The target is a transcription elongation factor from Caldivirga, or possibly one domain of it.

Target sequence: MATLRYRCPYCGTRLTMISGGDELMVGCSKCGIYVIVNIDDALREVDSNVSSESVEKALARVMYKKYLMYSVKAMAVRESAKSINNSPQGR

Starting antibody Fv, numbered sequentially along each chain: VH: EVQLVQSGAEVKKPGSSVKVSCKASGGFSEDDIISWVRQAPGQGLEWMGVIILLLGYPNYAQKFQGRVTITADESTSTAYMELSSLRSEDTAVYYCARSSLEVFALQSWGQGTLVTVSS VL: NFMLTQPHSVSESPGKTVTISCTRSSGSISSNSIQWYQQRPGSAPTTVIYEDKNRPSGVPDRFSGSIDSSSNSASLTISGLKTEDEADYYCQSYVNPIRGTVFGGGTKLTVL

Computed backbone of the complex, before any changes:
């Protein structure tokens, strides 16, 4: 488990990256949003010319991009759910 | 030191467009975020939009949606903001500002570009 | 969305201490980090505080930032006021890079 230098775009908390088995997970513990990918798929997106330290940085960037794209969709769904819960019919 | 250098002042007629450039003299980092902020004479700062270089995709304030286009050219380390259908209330100093995916706070600002919209 | 409200102007004598407030209209002041920018006449803004209380390199330690949850506000405190501190000061709450940021209306500091 590693704390990334990249921050969640919604709350500013640093993201966490966890590896287990053949999977890699990145997410924000405060927002409860996580992205899980196959490690080999993530590594295929990394530039083949980088050193091992540069590979870790490049991998973190690949995972952050996936988190960012996913979190936009996930937060839009949450905001729609809040709007429904705040309707005159509900609460 | 000069980190963000913007294009020069412009005088435009109502209904026209303006495109302001913002060059990072030391180059862009992959983690850079470029924001555009304007300031009308005697007024406060107003956020217009942003481009996240890693995504290559801009996001705009609702007020400017449909009139603003923000782009970046990584080969020249230059970001652009284009504002169309200009009106007199668009007269302002337009700033670019740089932050990062690691620190969202605006870290450095361009010198500003005065755009005057008059007939 | 929310607003950040600052006093229009404040003034104080050289050598004294001034505090500029930044009050959030809805939601918690602690939900997003607070930045402070100084803008001298005719110049671009510069950052004096980021992420609530951090000073960039080169900013004197007489500049400090704080958060008060009970009043739902942030504050910029400048001690040992100098005439060169005369400027406009803006607070900013960073919502997120996808939906944007909110600036306060600005405070004109006069050093008399």
């Amino acid at each position: 488990m590693a704390t990334l230098r990249y921050r969640c775009p919604y709350c500013g908390t640093r993201l966490t990256m966890i590896s287990g088995g053949d999977e890699l997970m990145v997410g924000c513990s405060k927002c409860g949003i996580y992205v899980i990918v196959n490690i080999d798929d993530a590594l295929r997106e990394v530039d083949s010319n980088v050193s091992s330290e540069s590979v870790e940085k490049a991998l973190a960037r690949v995972m952050y991009k996936k988190y960012l794209m996913y979190s936009v969709k996930a937060m839009a769904v949450r905001e729609s759910a809040k709007s429904i819960n705040n309707s005159p019919q509900g609460r | 030191e000069v980190q963000l250098v913007q294009s020069g002042a412009e005088v435009k007629k109502p209904g026209s467009s303006v495109k302001v450039s913002c060059k990072a003299s030391g180059g862009f980092s992959e983690d850079d975020i470029i924001s555009w902020v304007r300031q009308a004479p005697g007024q406060g700062l107003e956020w217009m939009g942003v481009i996240i270089l890693l995504l290559g995709y801009p996001n705009y304030a609702q007020k400017f949606q449909g009139r603003v286009t923000i782009t970046a050219d990584e080969s020249t380390s230059t970001a652009y903001m284009e504002l169309s259908s200009l009106r007199s209330e668009d007269t302002a100093v337009y700033y670019c500002a740089r932050s990062s995916l690691e620190v969202f706070a605006l870290q450095s600002w361009g010198q500003g570009t005065l755009v005057t919209v008059s007939s | 969305n929310f607003m950040l409200t600052q006093p229009h102007s404040v003034s104080e004598s050289p050598g004294k201490t001034v505090t500029i407030s930044c009050t959030r209209s809805s939601g918690s002041i602690s939900s997003n980090s607070i930045q402070w920018y100084q803008q001298r006449p005719g110049s671009a803004p510069t950052t004096v505080i980021y992420e609530d209380k951090n000073r960039p390199s080169g900013v004197p330690d007489r500049f400090s930032g704080s958060i008060d949850s009970s009043s739902n506000s942030a504050s910029l405190t400048i001690s040992g006021l100098k005439t060169e501190d005369e400027a406009d000061y803006y607070c900013q709450s960073y919502v997120n890079p996808i939906r944007g940021t909110v600036f306060g209306g600005g405070t004109k500091l006069t050093v008399l």

Every structure and binding effect described here is a computed prediction, and none has been measured.

## Candidate 1: heavy-chain L101G

Heavy-chain L101, in CDR-H3, rests against target Y6 and Y64 and makes a backbone hydrogen bond with target R7. Swapping it for glycine is predicted to stabilize the complex, and this candidate becomes the template for further swaps. The side-chain packing disappears, but the hydrogen bond survives and heavy-chain L55 reaches target V72. Removing bulk may let the loops settle more comfortably.

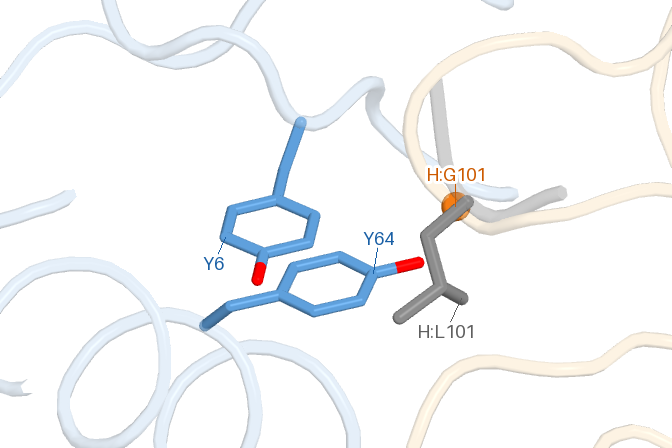
Heavy-chain L101G beside target Y6 and Y64, with the old side chain gray, the new residue orange and the target blue. Each close-up shows one of several predicted models, with close polar atoms joined by dashes; the text counts only contacts that most of the models share.

## Candidate 2: light-chain P97S

Light-chain P97, in CDR-L3, only grazes target P9. With serine there, the prediction is about level, so the template stays. Serine makes a backbone hydrogen bond with target P9, while light-chain N96 loses its bond to target Y10, possibly an even trade.

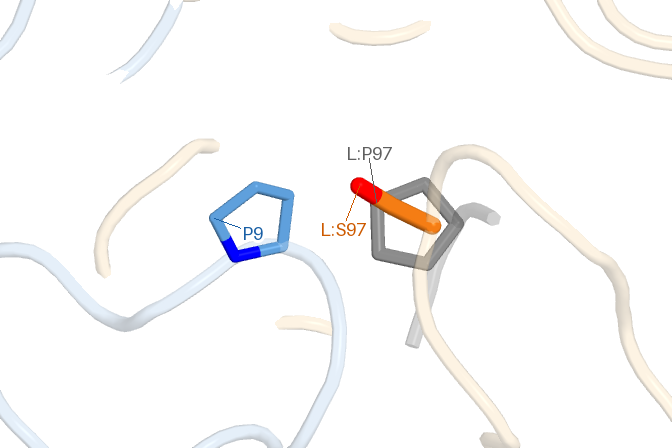
Light-chain P97S beside target P9.

## Candidate 3: heavy-chain G101K and light-chain R99L

Heavy-chain G101 bonds to the backbone of target R7, and light-chain R99 brushes target Y10 and M75. Together, the swaps bring a large predicted loss. The antibody cannot be placed reliably, so its new contacts are unknown. Lysine may crowd a spot that suits glycine, but neither swap can be singled out.

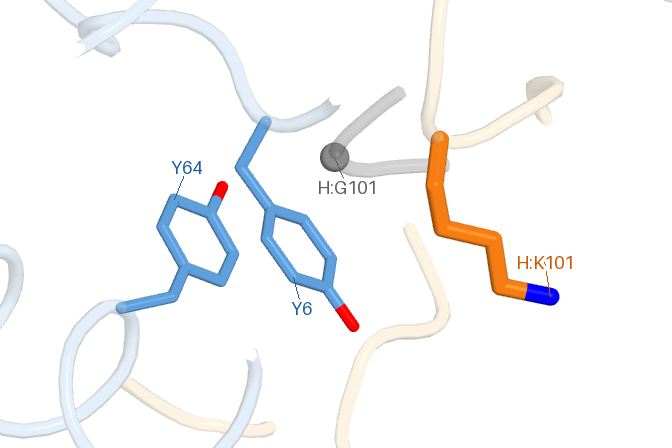
Heavy-chain G101K near target Y6 and Y64, with the candidate laid onto the template's pose.

## Candidate 4: heavy-chain L54R

Heavy-chain L54, in CDR-H2, lies against Y64, K65 and L68 on the target's helical surface. Arginine comes out far behind in the prediction. No trustworthy binding geometry emerges, though a long, positive side chain plausibly fits poorly against nonpolar groups and beside a lysine.

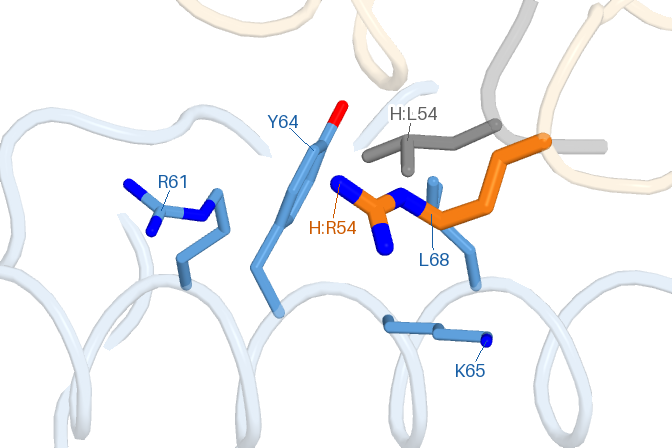
Heavy-chain L54R with target R61, Y64, K65 and L68.

## Candidate 5: heavy-chain L55Y and E102W

Heavy-chain L55 covers target L68, M69 and V72. Heavy-chain E102 lies along target R5 and Y6, with a salt bridge to R5 and a backbone hydrogen bond to R7. The pair leaves predicted stability essentially unchanged and is not kept.

Both aromatics preserve the packing, and the backbone bond holds. The R5 salt bridge goes, while heavy-chain D31 gains one with target R61 and a hydrogen bond to target Y6. These changes may cancel.

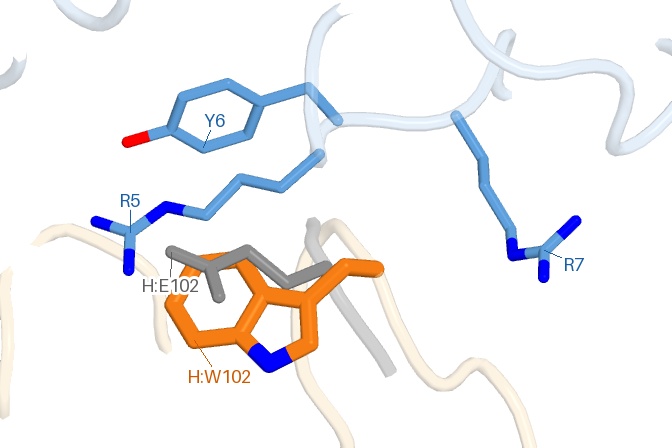
Heavy-chain E102W with target R5, Y6 and R7.

## Candidate 6: heavy-chain L55F

Phenylalanine now replaces the same leucine over target L68, M69 and V72. The swap is predicted to destabilize the complex. The ring keeps M69 and V72 but loses L68. Tyrosine retained that contact in the previous pair, so its loss is a likelier cause than aromatic character itself.

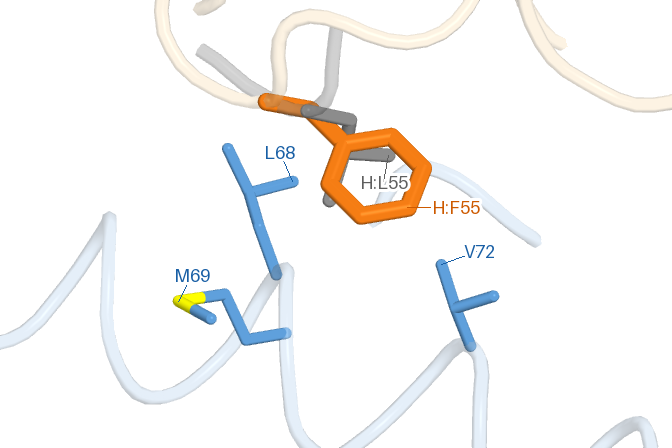
Heavy-chain L55F with target L68, M69 and V72.

## Candidate 7: light-chain N96G

Light-chain N96, in CDR-L3, sits against target P9 and Y10 and hydrogen-bonds to the Y10 backbone. Glycine delivers a large predicted gain and joins the template.

Although glycine hardly reaches target P9, light-chain I98 gains a backbone hydrogen bond with that proline. Light-chain R99 also settles against target Y10, and heavy-chain F104 meets target G12. Glycine permits backbone angles that other residues resist, which probably helps its neighbors fit the target loop.

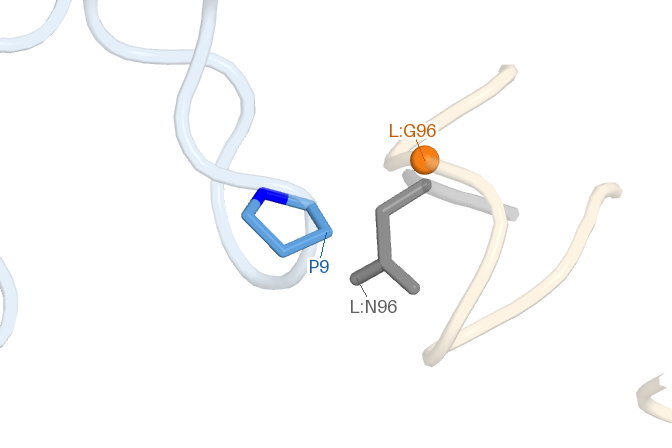
Light-chain N96G beside target P9, with the old binder laid onto the new pose.

## Candidate 8: light-chain R99G

Light-chain R99 now leans on target Y10 and E79. Glycine here is predicted to destabilize the complex severely. It only skims target P9, and the backbone bond between light-chain I98 and that proline disappears. Arginine's long side chain may both cover the tyrosine ring and brace CDR-L3.

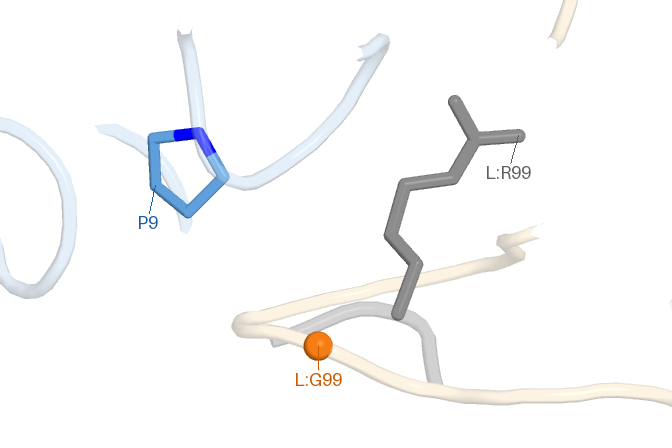
Light-chain R99G near target P9, with the old binder laid onto the new pose.

## Candidate 9: light-chain Y94L and I98F

Light-chain Y94 has no consistent target contact, whereas light-chain I98 touches target P9, Y10, V72 and M75. The pair comes out ahead in the prediction, and both swaps enter the template.

The new leucine also makes no lasting contact. Phenylalanine drops M75 but keeps the rest, including the P9 backbone bond, and heavy-chain F104 regains target C8 and P9. The new ring may better fill the space between the target's loop and helix, although this candidate cannot separate the two swaps.

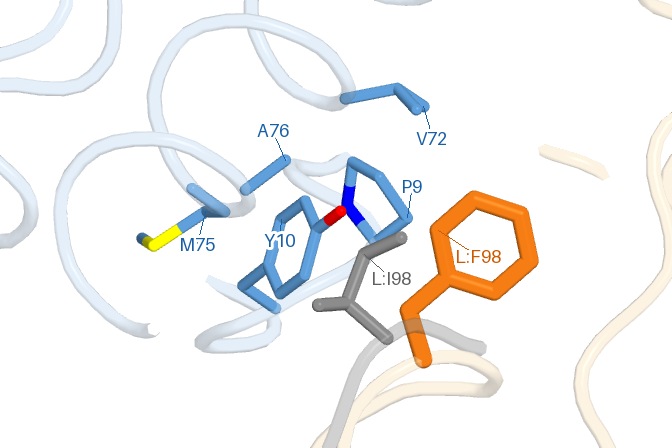
Light-chain I98F with target P9, Y10, V72, M75 and A76.

## Candidate 10: heavy-chain L54Q and light-chain R99F

Heavy-chain L54 contacts target Y64, K65 and L68, while light-chain R99 rests on target Y10. Replacing both gives a large predicted loss. Glutamine makes only glancing contact with the helix, and phenylalanine leaves Y10 to pack and form a backbone bond with target P9. Either loosened patch could be responsible.

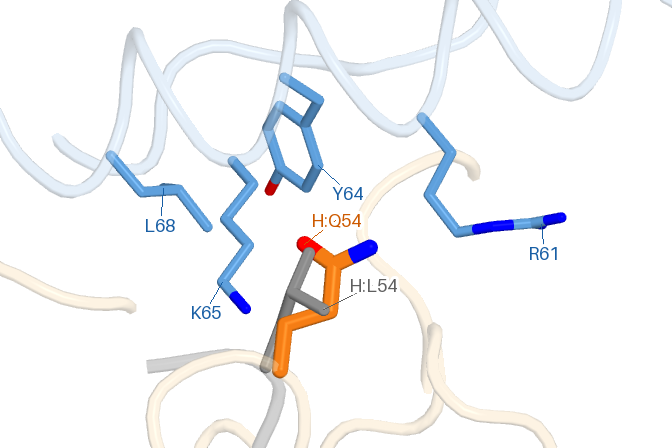
Heavy-chain L54Q with target R61, Y64, K65 and L68.

## Candidate 11: heavy-chain F104T

Heavy-chain F104, in CDR-H3, spreads across target R7, C8, P9 and G12. With threonine, the design falls far behind in the prediction. Only a faint R7 contact remains there, and light-chain V95 loses target C11. Threonine is probably too small and polar to cover this loop.

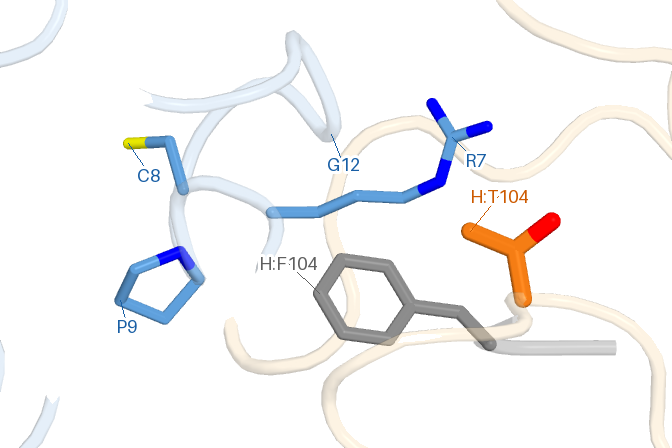
Heavy-chain F104T with target R7, C8, P9 and G12.

## Candidate 12: heavy-chain E30D

Heavy-chain E30, in CDR-H1, lies against target R61 and forms a salt bridge with it. Aspartate makes no appreciable difference to the prediction and is not adopted. Both interactions persist, suggesting that the flexible arginine can accommodate either acid.

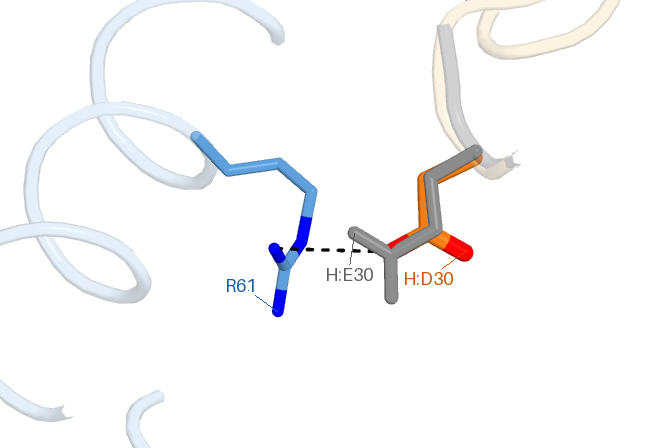
Heavy-chain E30D beside target R61.

## Candidate 13: heavy-chain E102L and light-chain R99N

Heavy-chain E102 pairs with the charge of target R5, and light-chain R99 covers target Y10. These swaps are predicted to destabilize the complex greatly.

Leucine contacts target R5 and Y6 and keeps the backbone bond to R7, without the salt bridge. Asparagine has no lasting target contact, and light-chain F98 loses its hold on target P9. The earlier glycine result makes light-chain R99N the stronger suspect, but it is not isolated here.

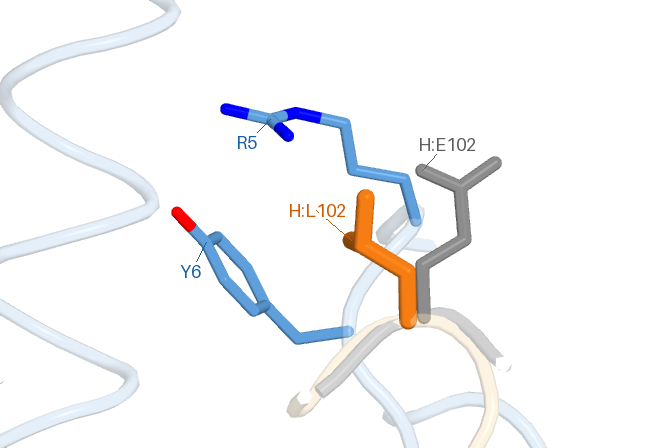
Heavy-chain E102L with target R5 and Y6.

## Candidate 14: heavy-chain F104L

Leucine replaces the ring spanning target R7, C8, P9 and G12. The prediction is roughly a tie, so the template keeps phenylalanine. Leucine packs against R7 alone. Set beside threonine, this suggests that firm packing along the arginine matters more than covering the whole loop.

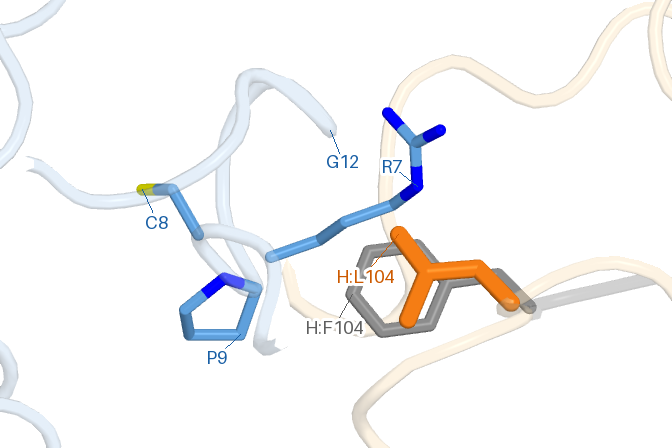
Heavy-chain F104L with target R7, C8, P9 and G12.

## Candidate 15: heavy-chain E102D

This swap shortens the acid that pairs with target R5 and bonds through its backbone to target R7. Predicted stability holds steady, and the template is unchanged. Aspartate keeps those contacts and adds a salt bridge with target R14, whose benefit may be offset by the cost of pulling charges away from water.

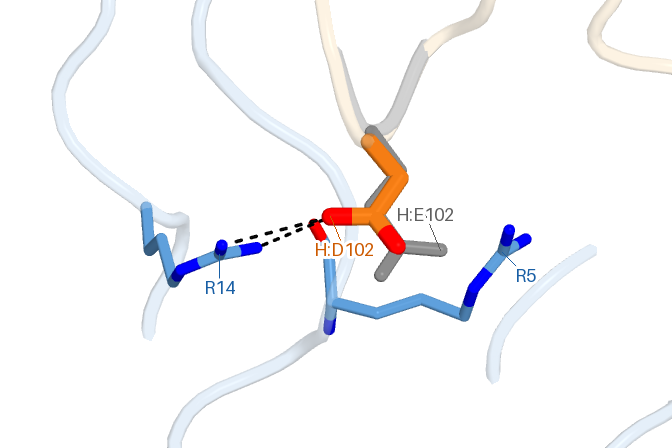
Heavy-chain E102D with target R5 and R14.

## Candidate 16: heavy-chain G101L and E102D

Both old residues make backbone hydrogen bonds to target R7, and the glutamate also pairs with target R5. The combination comes out far behind in the prediction.

The restored leucine again touches target Y6 and Y64, while aspartate pairs with target R14 but loses R5. Since aspartate alone is neutral, leucine is the likely cause, perhaps because its bulk displaces CDR-H3.

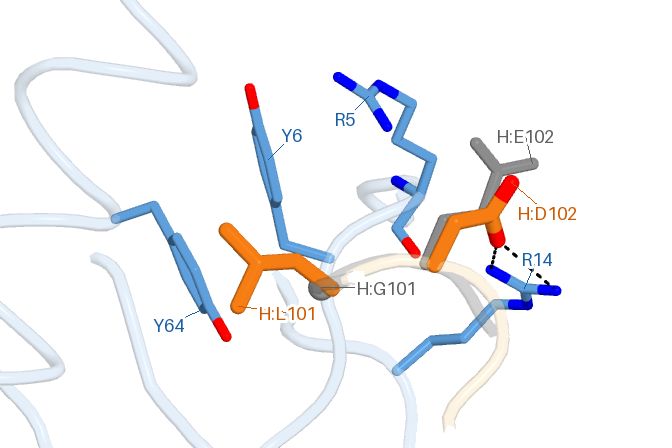
Heavy-chain G101L and E102D with target R5, Y6, R14 and Y64.

## Candidate 17: light-chain F98I

Light-chain F98, which touches target P9, Y10 and V72, reverts to isoleucine. The result is a predicted loss. Isoleucine holds the loop contacts but no longer reaches V72. This isolates a benefit of phenylalanine in the template, probably from bridging loop and helix.

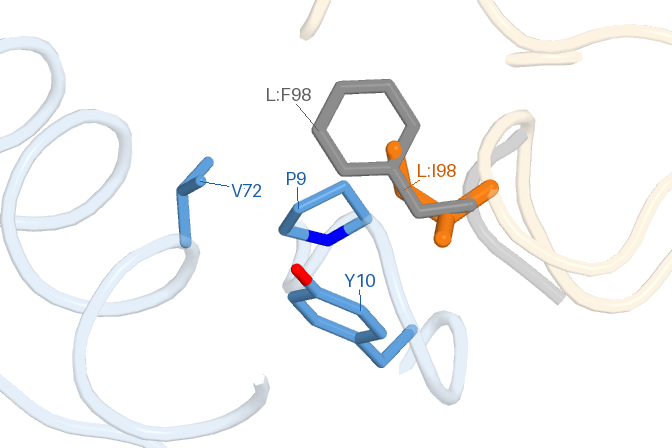
Light-chain F98I with target P9, Y10 and V72.

## Candidate 18: heavy-chain Y57F

Heavy-chain Y57, in CDR-H2, rests on target V72. Removing its hydroxyl yields no clear predicted gain or loss, so tyrosine stays. Phenylalanine makes the same contact, suggesting that the ring is enough.

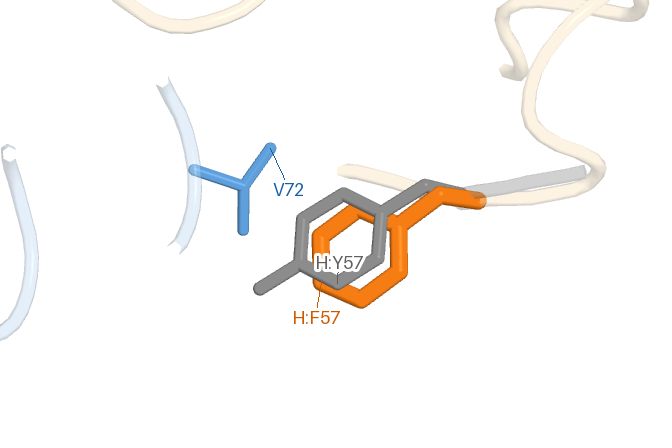
Heavy-chain Y57F beside target V72.

## The final design

The best design is candidate 9, carrying heavy-chain L101G and light-chain Y94L, N96G and I98F. It comes out far ahead of the start in the prediction, with a confidently modelled interface.

Final sequences: VH: EVQLVQSGAEVKKPGSSVKVSCKASGGFSEDDIISWVRQAPGQGLEWMGVIILLLGYPNYAQKFQGRVTITADESTSTAYMELSSLRSEDTAVYYCARSSGEVFALQSWGQGTLVTVSS VL: NFMLTQPHSVSESPGKTVTISCTRSSGSISSNSIQWYQQRPGSAPTTVIYEDKNRPSGVPDRFSGSIDSSSNSASLTISGLKTEDEADYYCQSLVGPFRGTVFGGGTKLTVL

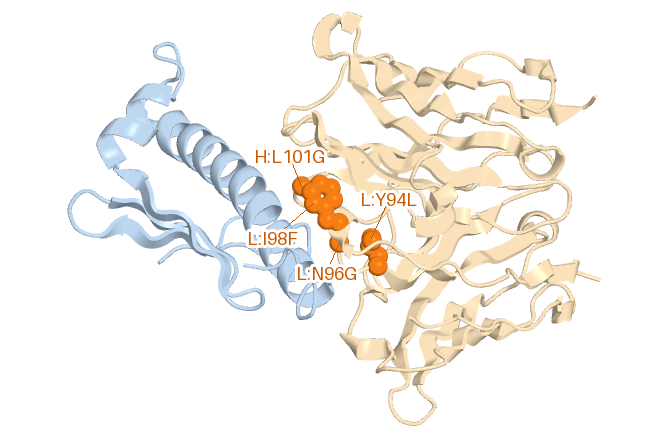
The whole final complex, with the target pale blue, the binder pale orange and side chains that differ from the start as orange spheres.

## What this target wants

Along the target loop from R5 to G12, the predictions favor backbone hydrogen bonds to R7 and P9, with glycine at heavy-chain 101 and light-chain 96 apparently easing the fit. Larger residues supply the packing: phenylalanine or leucine at heavy-chain 104 against target R7, phenylalanine at light-chain 98 spanning target P9, Y10 and V72, and arginine at light-chain 99 on target Y10. Light-chain E51 also forms a salt bridge with target R7, though its importance is untested.

On the helix from target Y64 to V72, the predictions favor nonpolar contact from leucines at heavy-chain 54 and 55, and accept tyrosine or phenylalanine at heavy-chain 57. Either acid serves at heavy-chain 30 and 102, facing target R61 and R5 respectively.

The predictions argue against bulk at heavy-chain 101, arginine and possibly glutamine at heavy-chain 54, phenylalanine at heavy-chain 55, threonine at heavy-chain 104, and giving up light-chain R99.